Q: What is the target, and where does the binder sit on it? These are the starting sequences.

Target: APRDVVASLVSTRFIKLTWRTPASDPHGDNLTYSVFYTKEGVARERVENTSQPGEMQVTIQNLMPATVYIFKVMAQNKHGSGESSAPLRVETQPE

Binder: SSDYEAERAVRRLVSMAIAFVQTGRGDPRDIQRRAHRIIRRFAGNPDARAIAREVLRLVDRHLRQ

This is the structural model for those sequences.
């Protein structure tokens, strides 16, 4: 699973996440990632993918202010996907 | 479509703003001009305008510190 998933910037309507490669692949140059997120208490899960291999960051936009979101990050390569990270709770700022 | 264009413009703007506040790279005046352009151009898209205004607040806050 991707390590050290954190919200490096939190705004009212967007959040930047950063992380590190899974321990099983410390260099991770050919990995891409999927970020799964949902509004707390809502079942509908959304996904945002990294655009280039090796990218370990993503900005999630179009979020609601003062709202808690749950994020999980999953690494993948041409052969398949790894385990998702532990859930990360982040609350967007109020307006 | 207009909504697609607004979404792309906003994503680019947010990326520029975050890079500026976290690394110092980029020109805050250019970011501000782009935000104001989005607010004018996409009057029919309140979500895009709200994000553009948030970018202005973020940049202004950073410059004052």

A: The target is a fibronectin type-III domain of mouse neogenin. The site spans its strand residues Ser8, Leu9, Phe14, Lys16, Glu48 and Thr59, and loop residues including Ser11, Thr12, Arg13, Gln61 and Asn62. The 65-residue minibinder faces it with helices 1 and 3. Every structure and outcome here is computed, with no binding experiment behind it.

Q: Each trial makes substitutions in the incumbent, the best binder so far. What is the predicted verdict on Arg11 to Val, Gln22 to Phe and Glu54 to Ala?

A: Strongly detrimental. In the incumbent, Arg11 forms a salt bridge with target Glu48, Gln22 hydrogen-bonds to target Ser8 and Lys16, and Glu54 to target Ser11 and Thr12. Nonpolar side chains cannot make these bonds, which may be why the variant has no reliable placement.

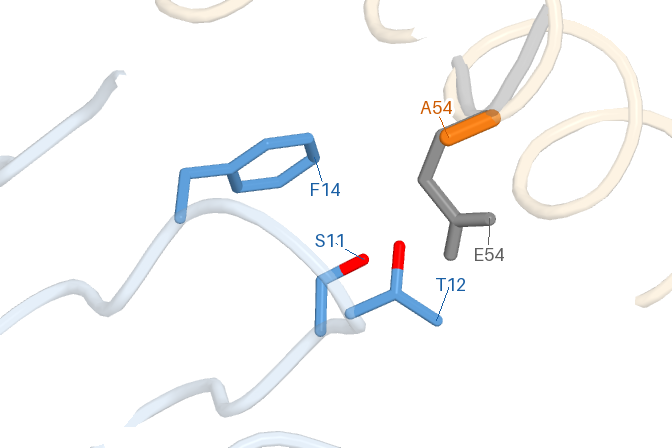
Glu54 to Ala, overlaid on the incumbent's pose, with the old side chain gray, the new one orange, and target Ser11, Thr12 and Phe14 blue. Dashes in these pictures mark polar contacts in a single prediction; a bond that most other predictions lack is treated as absent in the text.

Q: Gain, loss or no change from Glu7 to Asp, Val21 to Ala and Gln22 to Thr?

A: A large predicted loss, with no dependable pose. On helix 1, Glu7 only grazes target Asn62, and Val21 target Leu9. Threonine may be too short to keep Gln22's hydrogen bonds, though its effect is not isolated.

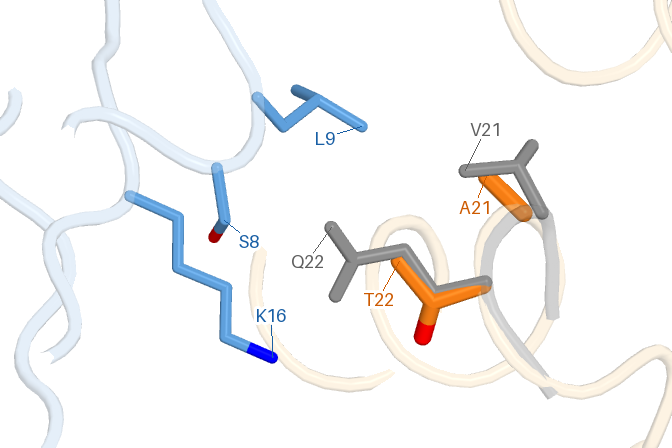
Gln22 to Thr and Val21 to Ala beside target Ser8, Leu9 and Lys16.

Q: Does Gln22 to Tyr alone raise, lower or preserve predicted binding?

A: It lowers it sharply, leaving the pose uncertain. Glutamine lies against target Leu9 while bonding to target Ser8 and Lys16. Its slim amide both donates and accepts hydrogen bonds, in a geometry that a bulky ring probably cannot copy.

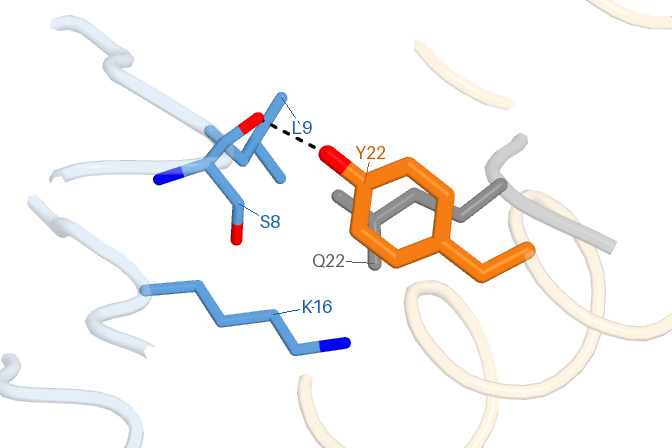
Gln22 to Tyr beside target Ser8, Leu9 and Lys16.

Q: What is the verdict on Val14 to Ile, His36 to Arg and Glu54 to Asp?

A: Detrimental, as modelled. Binder Ile14 keeps valine's packing against target Phe14 and Gln61, and position 36, on helix 2, has no lasting contact either way. Asp54 adds hydrogen bonds to the backbone of target Thr12 and Arg13. However, binder Ile18 loses target Leu9 and binder Ile51 loses target Phe14, so poorer packing may outweigh the new bonds.

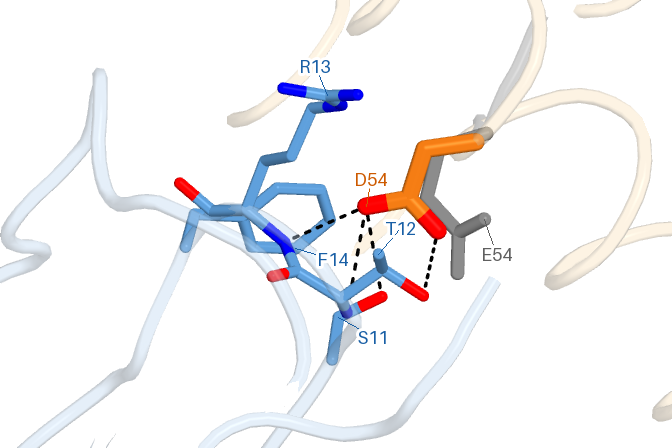
Glu54 to Asp with target Ser11, Thr12, Arg13 and Phe14.

Q: Gain, loss or no change from Val14 to Ile, Gln22 to Glu and Gly26 to Tyr?

A: A computed loss. Ile14 keeps the same partners, and loop position 26 stays out of the interface. Glu22 forms a salt bridge with target Lys16 but gives up target Ser8 and Leu9. Packing also thins elsewhere, perhaps adding to the cost: binder Ile18 leaves target Leu9, while binder Glu54 and Leu58 leave target Phe14.

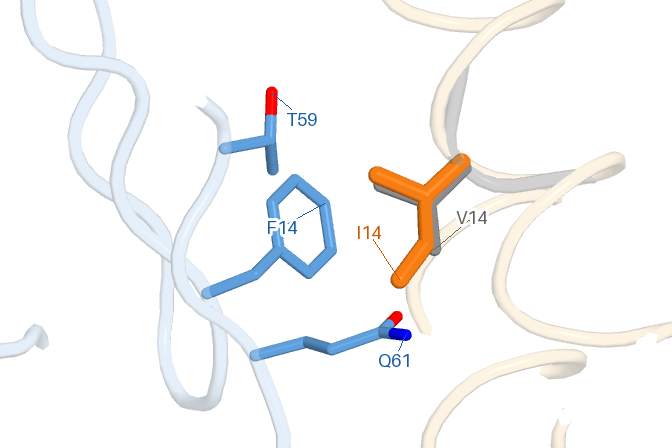
Val14 to Ile with target Phe14, Thr59 and Gln61.

Q: Does Ala50 to Gln raise, lower or preserve binding?

A: It lowers predicted binding greatly, and no convincing complex emerges. Ala50, on helix 3, rests against target Arg13. There may be room for a methyl group and little more.

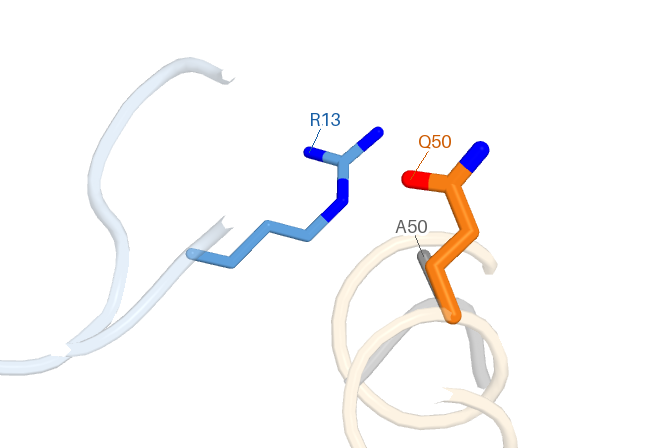
Ala50 to Gln next to target Arg13.

Q: And the verdict on Ile18 to Leu?

A: Strongly detrimental in the prediction. Ile18, on helix 1, nestles among target Leu9, Phe14, Lys16 and Thr59, whereas the variant cannot be placed with confidence. Leucine is the same size but branches farther from the backbone, which suggests that shape matters in this incumbent.

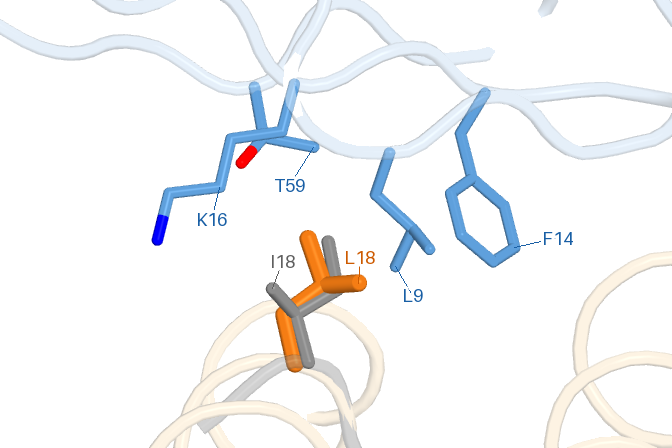
Ile18 to Leu among target Leu9, Phe14, Lys16 and Thr59.

Q: Gain, loss or no change from Glu7 to Asp, Gln22 to Glu and His62 to Ala?

A: Essentially no predicted change, so the starting design stays. Asp7 gains a hydrogen bond to target Asn62, while Glu22 again trades target Ser8 and Leu9 for a salt bridge with target Lys16. Binder position 62 has no steady partner before or after. Opposing effects may cancel.

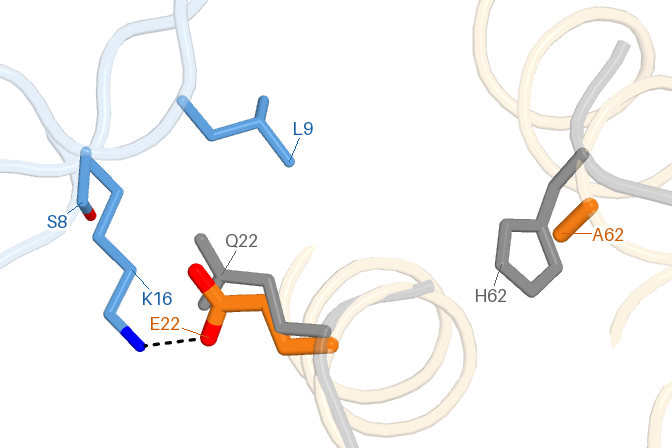
Gln22 to Glu and His62 to Ala, with target Ser8, Leu9 and Lys16.

Q: Does Val14 to Asn raise, lower or preserve binding?

A: It is expected to lower it severely, and the pose is unresolved. Binder Val14, on helix 1, presses against target Phe14 and Gln61. A polar amide is probably a poor replacement for hydrocarbon beside that aromatic ring.

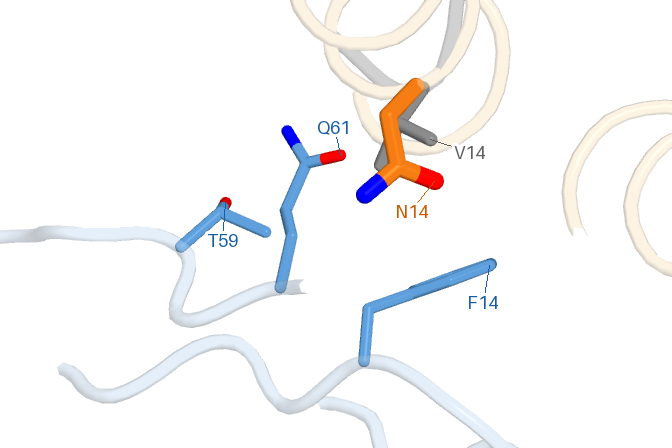
Val14 to Asn, overlaid on the incumbent's pose, with target Phe14, Thr59 and Gln61.

Q: What is the verdict on Val14 to His, Ile18 to Tyr and Leu58 to Phe?

A: Highly detrimental, as computed, with no trustworthy pose. The original aliphatic side chains all meet target Phe14. Surrounding it with rings plausibly crowds it, although no single substitution can be blamed.

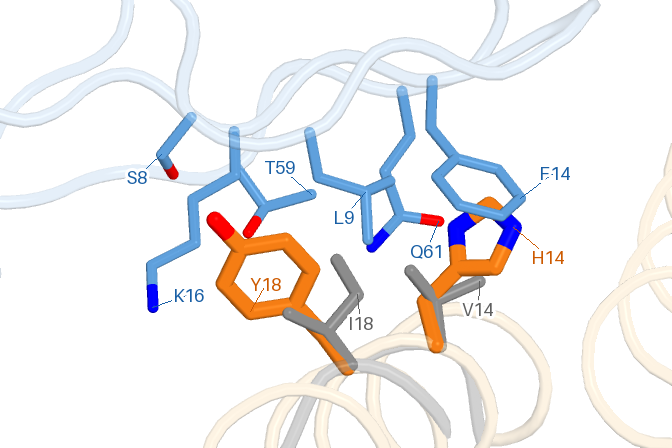
Ile18 to Tyr and Val14 to His, overlaid on the incumbent's pose, near target Leu9, Phe14, Lys16 and Gln61.

Q: Does Glu7 to Asp alone raise, lower or preserve binding?

A: It raises predicted binding, and this variant becomes the incumbent. The side chain shortens and keeps its charge, but only brushes target Asn62 before and after, so the contacts do not explain the gain.

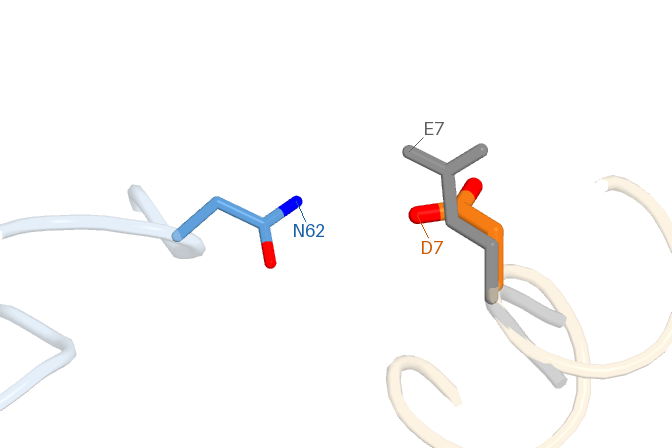
Glu7 to Asp near target Asn62.

Q: What is the verdict on Val14 to Ile, Ile51 to Ser and Glu54 to Asp?

A: Beneficial in the prediction, and all three are carried forward. Ile14 still meets target Phe14 and Gln61. Ser51, on helix 3, largely gives up isoleucine's packing against target Arg13, Phe14 and Asn62. Asp54 keeps a hydrogen bond to target Ser11 and engages the backbone of target Thr12 and Arg13. Elsewhere, binder Asp7 gains a bond to target Gln61, and binder Gln22 releases the side chain of target Ser8.

Ile14 and Asp54 fare worse in the earlier trial alongside Glu7, Arg36 and Ile51. Perhaps a smaller residue at 51 lets the short aspartate approach the loop comfortably, but no trial isolates that.

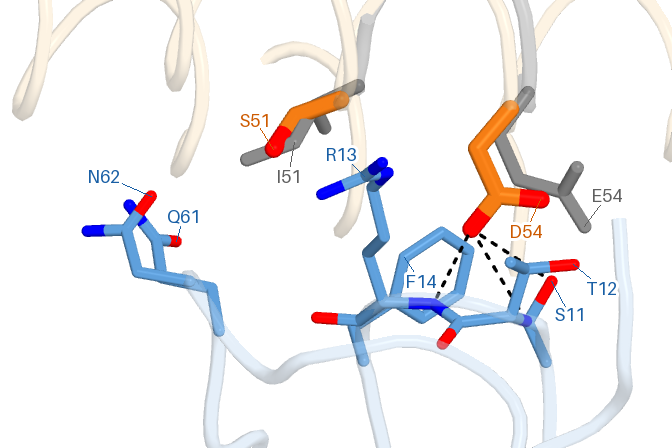
Glu54 to Asp and Ile51 to Ser with target Ser11, Thr12, Arg13, Phe14 and Asn62.

Q: Gain, loss or no change from Ile39 to Met?

A: No real change is predicted, and Ile39 stays. Neither side chain engages the target from helix 2. Binder Asp7 loses its bond to target Gln61 without evident cost.

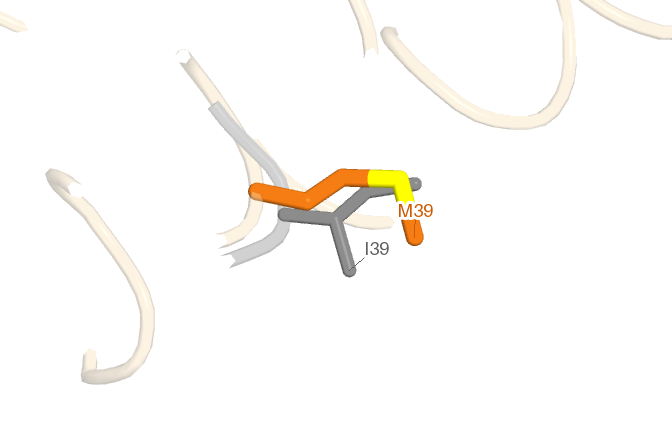
Ile39 to Met, with no target residue near enough to draw.

Q: Do Arg11 to Leu, Ile18 to Leu and Asp47 to Ile raise, lower or preserve binding?

A: They roughly preserve modelled binding and are not adopted. Leu11 forfeits the salt bridge to target Glu48 and lies against target Thr59 and Gln61. Leu18 retains only target Leu9 and Lys16, and binder Asp7, Ile14 and Gln22 also shed contacts. In return, Ile47 settles against target Asn62, and binder Asp54 forms a salt bridge with target Arg13. These may compensate; either way, Leu18 is tolerated in this setting.

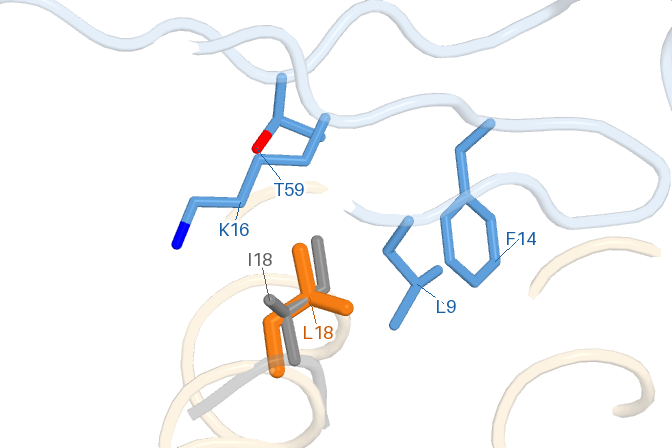
Ile18 to Leu with target Leu9, Phe14, Lys16 and Thr59.

Q: What is the verdict on Asp7 to Thr?

A: Detrimental, by prediction. In this incumbent, Asp7 hydrogen-bonds to target Gln61 and Asn62, while threonine merely skims that glutamine. A carboxylate seems better suited to those amides.

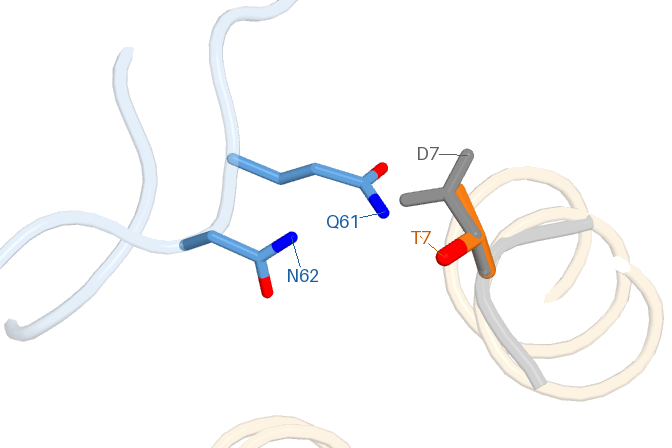
Asp7 to Thr beside target Gln61 and Asn62.

Q: Gain, loss or no change from Val10 to Tyr, Ile18 to Gln and Leu58 to Met?

A: A heavy predicted loss, without a reliable pose. Val10 hardly reaches target Gln61, whereas Ile18 and Leu58 both contact target Phe14. Putting a polar amide in place of the well-packed Ile18 is a plausible cause, though the other substitutions may contribute.

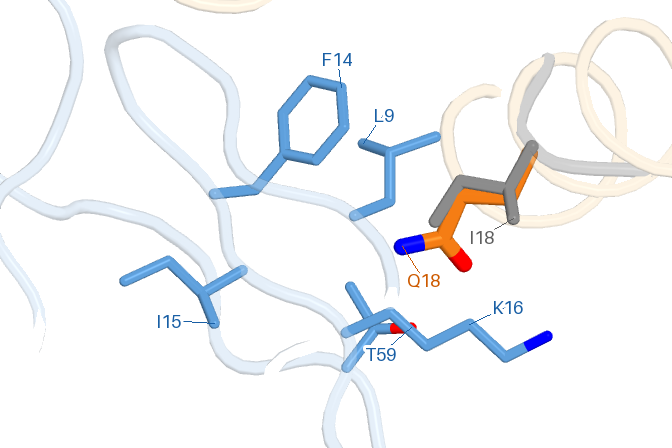
Ile18 to Gln, overlaid on the incumbent's pose, near target Leu9, Phe14, Lys16 and Thr59.

Q: Do Ile18 to Val, Asp47 to Ala and Leu58 to Val raise, lower or preserve binding?

A: They lower computed binding greatly. Both valines still touch target Phe14, but Val18 misses target Leu9 and Thr59, and Ala47 drops a faint contact with target Asn62. Binder Val55 also loses target Phe14. The smaller side chains probably underfill the interface, despite new contacts from binder Val21 and Gln22 to target Leu9 and Ser8, respectively.

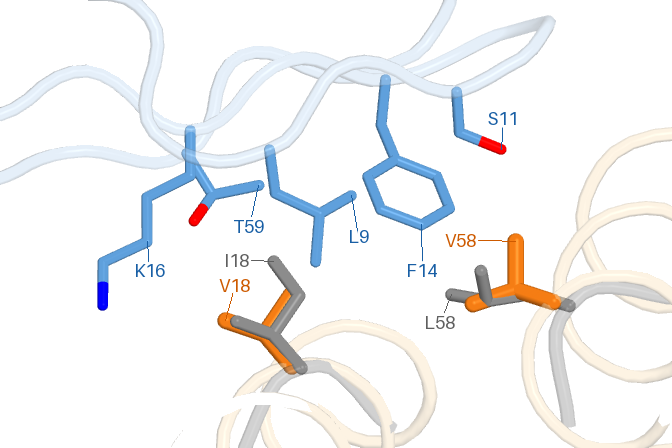
Ile18 to Val and Leu58 to Val with target Leu9, Phe14, Lys16 and Thr59.

Q: What is the verdict on Tyr4 to Arg, Gln22 to Glu and Ser51 to Ile?

A: Strongly detrimental, as modelled. Binder position 4 has no stable contact either way, and Ile51 regains packing against target Arg13 and Asn62. Glu22 pairs with target Lys16 but loses the backbone bond to target Ser8, possibly because a carboxylate has no hydrogen to donate. Target Leu9 also loses contact with binder positions 18 and 22. The blame cannot be apportioned.

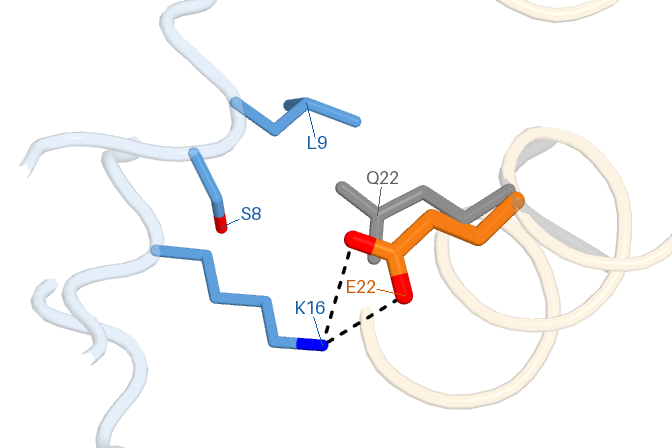
Gln22 to Glu beside target Ser8, Leu9 and Lys16.

Q: Gain, loss or no change from Asp3 to Glu, Pro46 to Glu and Arg53 to Glu?

A: A predicted gain, and all three are kept. None of these positions, on helices 1 and 3, holds a target contact before or after, though binder Asp47 now rests against target Asn62. The contacts explain little. Added negative charge might suit a site bearing target Arg13 and Lys16, or the helices might be steadier.

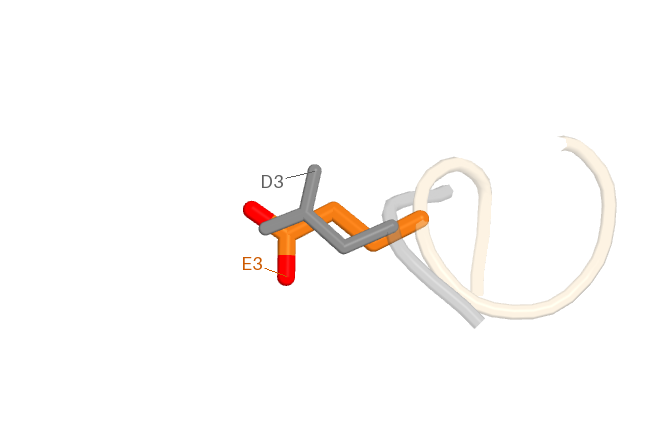
Asp3 to Glu, with no target residue near enough to draw.

Q: Which design is best overall?

A: This incumbent, which is predicted to bind far better than the start and has a confidently modelled interface. It carries Glu3, Asp7, Ile14, Glu46, Ser51, Glu53 and Asp54.

Its sequence: SSEYEADRAVRRLISMAIAFVQTGRGDPRDIQRRAHRIIRRFAGNEDARASAEDVLRLVDRHLRQ

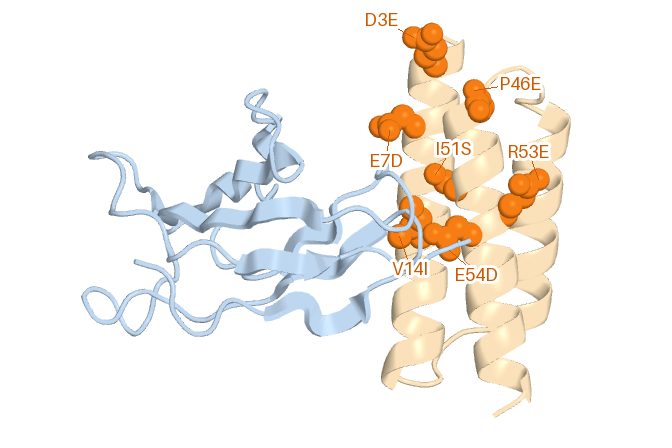
The whole final complex, with the target pale blue, the binder pale orange, and side chains that differ from the start as orange spheres.

Q: So what does this target want from a binder?

A: The predictions favor aliphatic packing around target Phe14, supplied by binder Ile14, Ile18, Val55 and Leu58. Isoleucine is the safest choice at 18, where leucine depends on context. Variants that bring rings or polar amides into this cluster, or shrink it, fare badly.

Around that core, they favor well-placed polar groups: Gln22 for target Ser8 and Lys16, Asp7 near target Gln61 and Asn62, and Asp54, accompanied by Ser51, for the target loop from Ser11 to Arg13. Binder Arg11 pairs with target Glu48, though one combination does without it. Position 50 is best kept small, and acidic residues outside the interface may help. Replacing Gln22 is best avoided, since no variant doing so improves predicted binding, even with a new salt bridge.